# Substitutions in a nanobody against a RusA family endodeoxyribonuclease

The target was a RusA family crossover junction endodeoxyribonuclease from Nocardiaceae: MTRSGTTYTLDIPHERPPMTANDQRRATWPQVRVAKSRTASDVAWMARQAKLQPIPGPVRVTVTWWAPNARRRDPDCLGPWCKAALDALVSCGVLVDDSSRFVLSVTQEIRLDRENPRITITLEPEEGDHA

The starting binder was a nanobody (VHH) of 122 residues: QVQLQESGGGLVQAGGSLRLSCAKSGRDSSRYPMGWFRQAPGKEREFVAAIDRGGTSTNYADSVKGRFTILRDKGMNTAYLQMNSLEPEDTAVYYCAAAYVFTSDLSLYKFWGQGTQVTVSS

The predicted pose of the binder on its target:
Amino acid sequence: MTRSGTTYTLDIPHERPPMTANDQRRATWPQVRVAKSRTASDVAWMARQAKLQPIPGPVRVTVTWWAPNARRRDPDCLGPWCKAALDALVSCGVLVDDSSRFVLSVTQEIRLDRENPRITITLEPEEGDHA
Amino acid sequence: QVQLQESGGGLVQAGGSLRLSCAKSGRDSSRYPMGWFRQAPGKEREFVAAIDRGGTSTNYADSVKGRFTILRDKGMNTAYLQMNSLEPEDTAVYYCAAAYVFTSDLSLYKFWGQGTQVTVSS
């Protein structure tokens, strides 16, 4: 029996995103594909290891970069990472799709963790009537 | 292989404190999100607290917020549950567990300890 409303946080071992929004604007198409593929592969692998079950209803998503230092960063630098991660979660079946019916929000955060830099994805299923 | 062993349980008077420890051992040196669960007689096992792989994020059941604190050491081989202001309703067998995801969902925890009894007398 699956309980809705429980949150799930995947810890992706990316000390930094393979490609920030600024990097993407300067990148070649093959460079963009490589960065997206790395994020997608690692997210899918971690979701499978955790044995995450499909979430049938809408979710709120928070992506947090636990950065290794306090350098100034644009608040939207995680855009490419978030897109690749959501696509991967759809492809591996954890999310139904990434439309606004099923992904109600994507919050991007940058926090500091000098000892364990990483990027985390938190999925918060909502109890909602969508059937 | 991950092996978990709890310690620190016992008998305590209401209002008292206990600190549970959970030692992780085995060949697997990976760091895991860890959680504490408890089971009172006649009840189902329930979530108490969880801590993420890095030790930075925590989650608590509403019934223990403000009274219990989950911690882990810098070596990441030991997790602790500091239990303050204990009430008779906290009486249960307490289980340490580990998962590949930081969650309160009991069904996703793969590795479990044997449990330690905590008894809170009035």

Numbering runs sequentially along each chain and follows no antibody scheme. All structures and effects on binding described here were computed by a structure prediction model, not measured in a laboratory.

The site centred on the target strand Y8 to I12 and the loop residues T6 and T7 before it. The binder's CDR3 lay along this stretch and reached target Q49 and A50 on a helix. In CDR2, binder D52 and R53 formed salt bridges with target R118 and D11 respectively, and binder T56 rested on target W66. Binder R31, in CDR1, hydrogen-bonded to target N116. Each round modified the best design so far, called the working design, and was compared with it.

## Round 1: Y100L

Y100L, in CDR3, left predicted binding about the same. Leucine lay against target Q49 and A50 as tyrosine had, suggesting that this helical patch did not require an aromatic ring. The working design kept Y100.

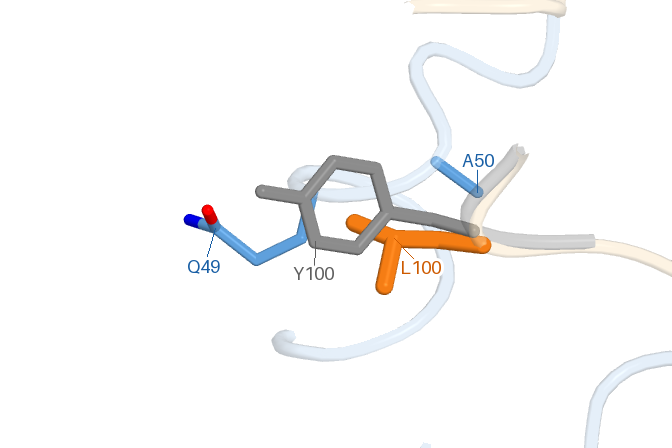
Y100L beside target Q49 and A50, with the old side chain in gray, the new one in orange and target residues in blue. Throughout, dashed lines are the polar contacts of just the one model drawn; some don't hold up in repeat predictions, and the text doesn't count them.

## Round 2: S104H

With S104H in CDR3, the nanobody was predicted to bind worse. Histidine, like serine, only grazed target T6 and T7. Elsewhere, binder D105 gave up its hydrogen bond and packing with target Y8 for contact with target T6, and binder V101 lost target A50. The larger residue may have disturbed the loop, outweighing a new salt bridge from binder K74 to target E115. Serine stayed.

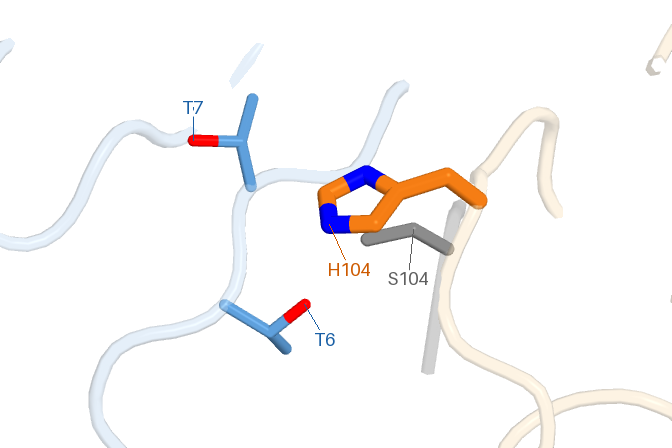
S104H with target T6 and T7.

## Round 3: Y100F

Y100F performed on a par with the working design in silico. Phenylalanine kept the contacts with target Q49 and A50, so the tyrosine hydroxyl seemed dispensable. The bridge from binder K74 to target E115 appeared again, without evident benefit, and the substitution was not adopted.

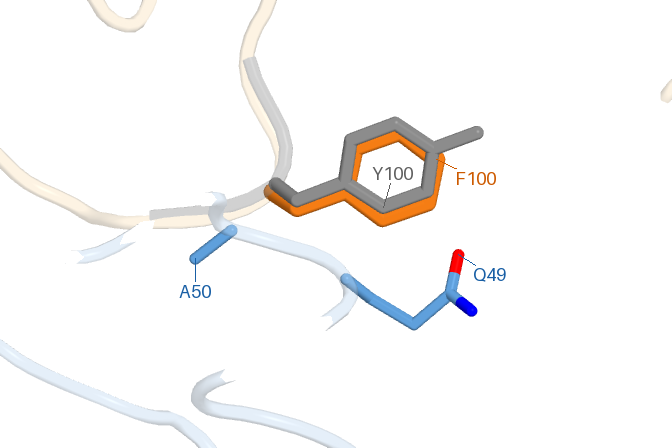
Y100F with target Q49 and A50.

## Round 4: K110L

Predicted binding was stronger after K110L, in CDR3. The lysine had made no lasting contact with the target, whereas leucine packed against target K51. Leucine can rest on the hydrocarbon part of a lysine side chain, and removing a positive charge near K51 may also have helped. L110 entered the working design.

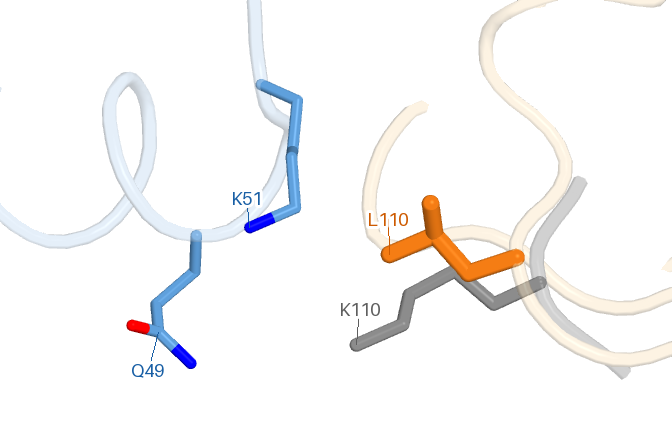
K110L with target Q49 and K51.

## Round 5: S104W+L108S

The CDR3 pair S104W+L108S underperformed in silico. Where serine had scarcely reached the target, tryptophan covered target G5, T6 and T7 and hydrogen-bonded to T6 and the G5 backbone. Binder V101 also gained target L52. However, shortening L108 to serine sacrificed its packing on target Y8, and binder D52 lost its bridge to target R118. These losses may have outweighed the gains, though neither substitution could be blamed alone. Both were dropped.

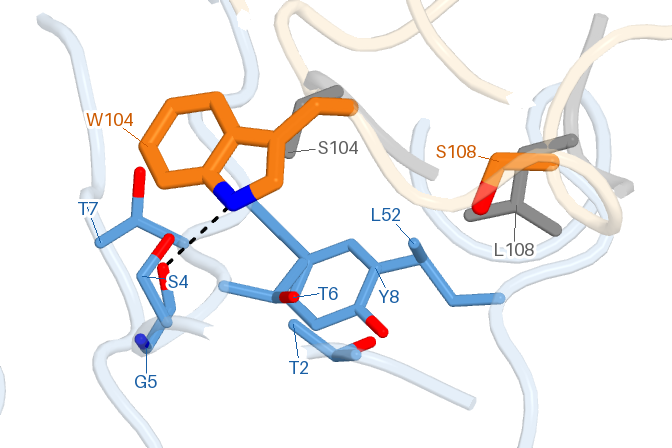
S104W+L108S with target T2, S4 to Y8, and L52.

## Round 6: Y100D

Y100D made the nanobody far less likely to bind, by the model. Tyrosine had rested on target Q49 and A50, but the variant could not be placed reliably, so its contacts were unknown. Since leucine and phenylalanine were tolerated, the position probably needed nonpolar bulk, which a short, charged aspartate lacks. Y100 remained.

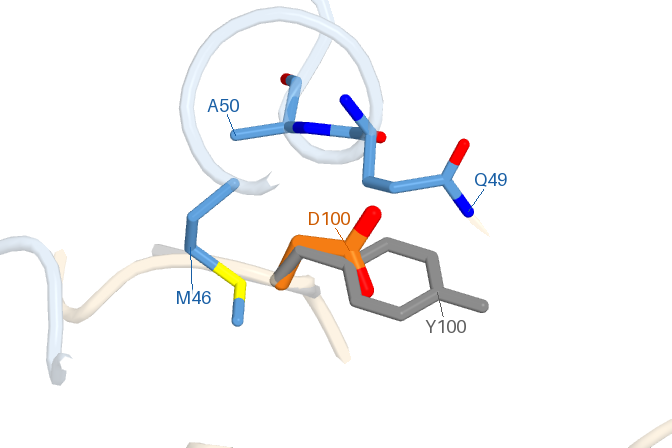
Y100D, laid onto the working design's pose, with target M46, Q49 and A50.

## Round 7: P33A+T56I

The P33A+T56I variant was predicted to bind better. Position 33, in CDR1, had no stable target contact as either proline or alanine. In CDR2, isoleucine kept threonine's contact with target W66 and also reached target D113. A larger nonpolar side chain plausibly suited the tryptophan ring, but removing proline could have acted indirectly, so the credit could not be divided. Both substitutions joined the working design.

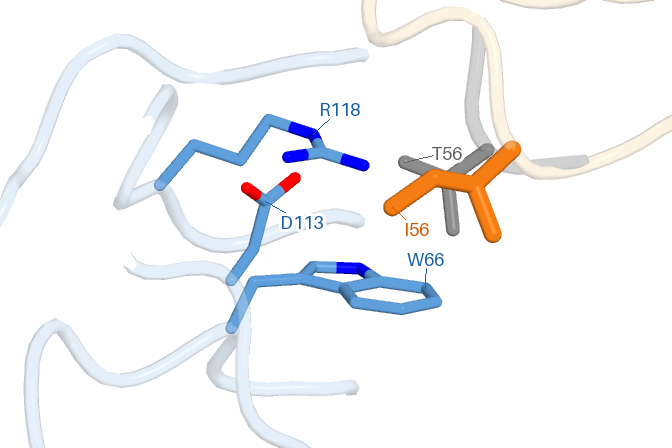
T56I with target W66, D113 and R118.

## Round 8: F102Y

F102Y, in CDR3, made no appreciable difference to predicted binding. Both residues packed against target T9 and formed a backbone-to-backbone hydrogen bond with it. Such a bond does not involve the side chain, and the added hydroxyl found no new target partner. F102 was retained.

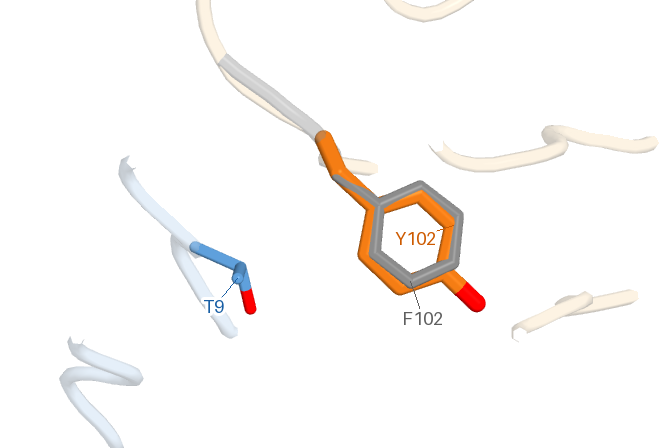
F102Y with target T9.

## Round 9: S104E

Predicted binding was weaker with S104E. Glutamate engaged the target more than serine had, touching T6 closely and hydrogen-bonding to the T7 backbone. A close approach of like charges in the working design, between binder R53 and target R118, also disappeared. These contacts did not explain the decline, although the cost of stripping water from a carboxylate may have contributed. The variant was set aside.

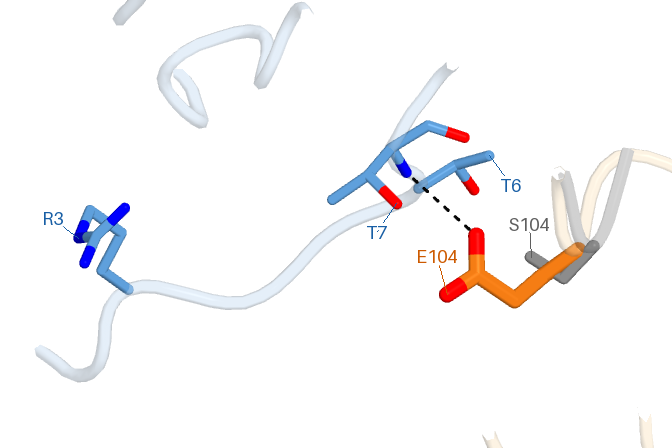
S104E with target R3, T6 and T7.

## Round 10: I56K+S104D

I56K+S104D was predicted to bind far worse. Lysine kept isoleucine's contacts with target W66 and D113, while aspartate met target T6 and the T7 backbone as glutamate had. Binder R53 no longer sat near target R118, but it also lost its salt bridge to target D11. That loss, or the two new charges at the interface, might have been responsible. The substitutions were not tested separately, and neither was kept.

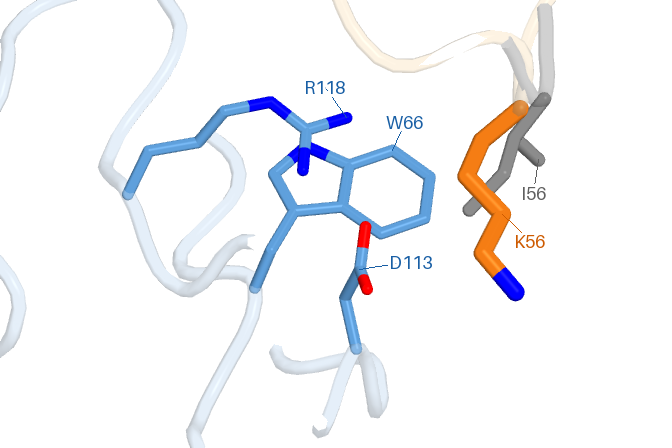
I56K with target W66, D113 and R118.

## Round 11: L108F+L110E

By the model, the nanobody with L108F+L110E was less likely to bind. Binder L108 had contacted target Y8 and K51, whereas phenylalanine spread over target R3, T6, Y8 and L52. Binder E110 replaced leucine's packing on target K51 with a salt bridge, and binder S107 gained target R3. As in round 2, however, binder D105 switched from target Y8 to T6, and binder V101 lost target A50. The recurrence suggested that the original seating of CDR3 mattered more than extra contacts. Both leucines stayed.

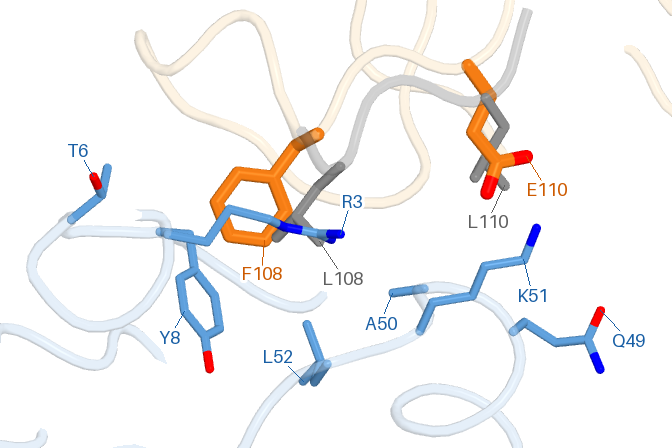
L108F+L110E with target R3, T6, Y8 and Q49 to L52.

## Round 12: D52T

D52T, in CDR2, underperformed by a wide margin in silico. Aspartate had formed a salt bridge with target R118, while neutral threonine made no consistent contact with the target. This pointed to the charge pair as an important anchor, and D52 was kept.

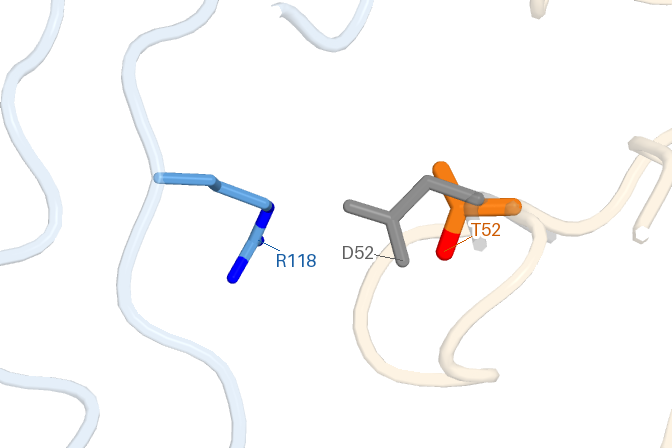
D52T with target R118.

## Round 13: S104P

S104P made predicted binding much weaker. Proline packed against target T6, which serine had only brushed, binder Y100 gained target M46, and binder R53 was no longer close to target R118. None of this accounted for the drop. Proline restricts the backbone and lacks an amide hydrogen, so it may have strained CDR3. The working design was unchanged.

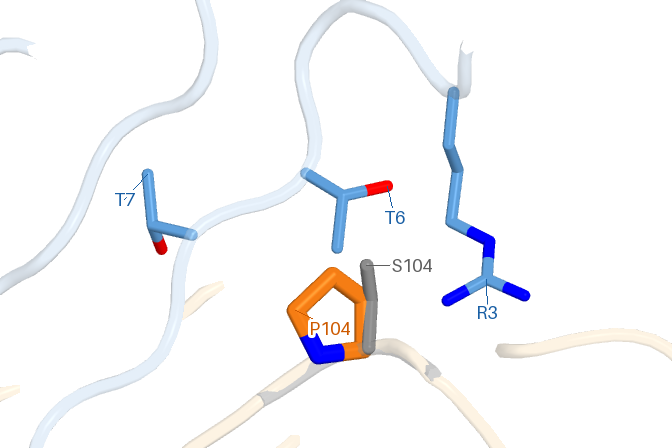
S104P with target R3, T6 and T7.

## Round 14: R53W

R53W, in CDR2, outperformed the working design in silico. Arginine had bridged to target D11 while lying near the positive target R118. Tryptophan instead packed against target D11, N116 and R118. Binder R31 took over the bridge to D11 and contacted target P13, and binder V101 gained target L52. A broad, neutral ring probably relieved repulsion while D11 still had a partner. W53 was carried forward.

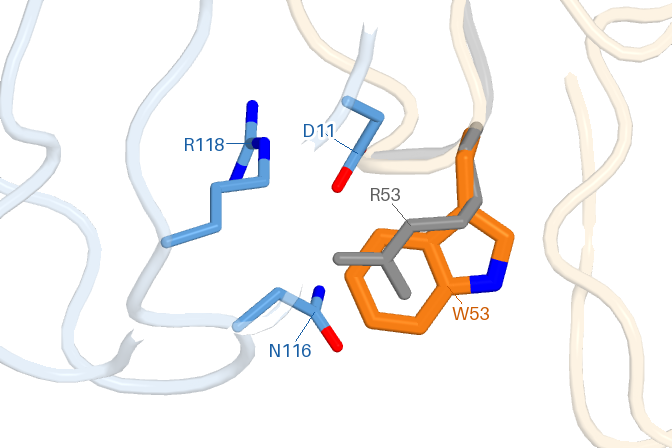
R53W with target D11, N116 and R118.

## Round 15: R31K

After R31K, in CDR1, the nanobody was predicted to bind far worse. Arginine had bridged to target D11 and rested on target P13, and lysine held neither contact. Because the charge was conserved, the reach and flat, forked head of arginine appeared to matter. R31 was retained.

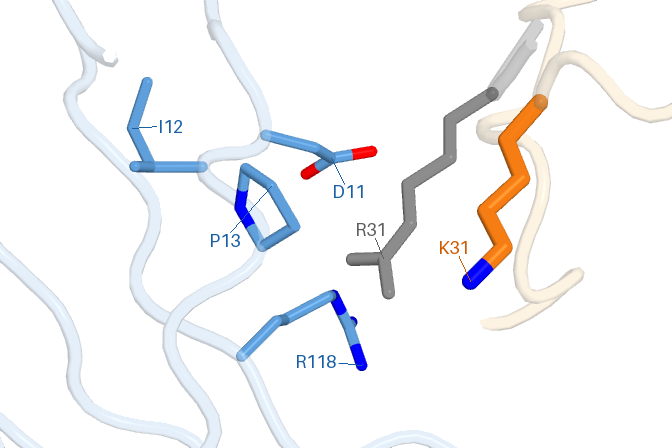
R31K with target D11, I12, P13 and R118.

## The final design

The best design carried P33A+R53W+T56I+K110L and was predicted to bind far better than the starting nanobody, with a confidently modelled interface.

Its sequence was: QVQLQESGGGLVQAGGSLRLSCAKSGRDSSRYAMGWFRQAPGKEREFVAAIDWGGISTNYADSVKGRFTILRDKGMNTAYLQMNSLEPEDTAVYYCAAAYVFTSDLSLYLFWGQGTQVTVSS

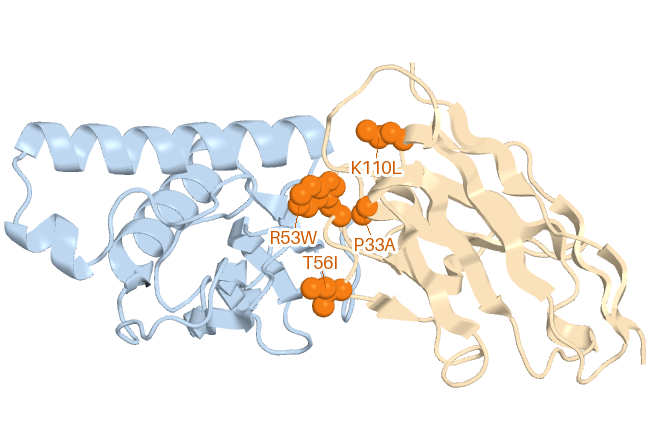
The final complex, with the target in pale blue, the binder in pale orange and side chains that differ from the start as orange spheres.

## What this target wants from a binder

The predictions favored a CDR3 seated along the target strand, with binder F102 pairing its backbone with target T9 and binder V101, T103, D105 and L108 gathered around target Y8. Binder position 102 accepted phenylalanine or tyrosine, and position 100 accepted tyrosine, phenylalanine or leucine against the target helix. At binder position 110, leucine was preferred to lysine beside target K51.

In the other loops, the model favored arginine at 31 for target D11, aspartate at 52 for target R118, and tryptophan at 53 against both. Isoleucine at 56 appeared to suit target W66, though it was introduced only alongside P33A.

The predictions argued against aspartate at 100, lysine at 31 and loss of the acid at 52. They also favored leaving the small serine at 104, since every variant that replaced it fared worse. Added contacts with the target loop around T6 brought no predicted gain, and every variant that loosened the binder's hold on target Y8 was predicted to bind worse.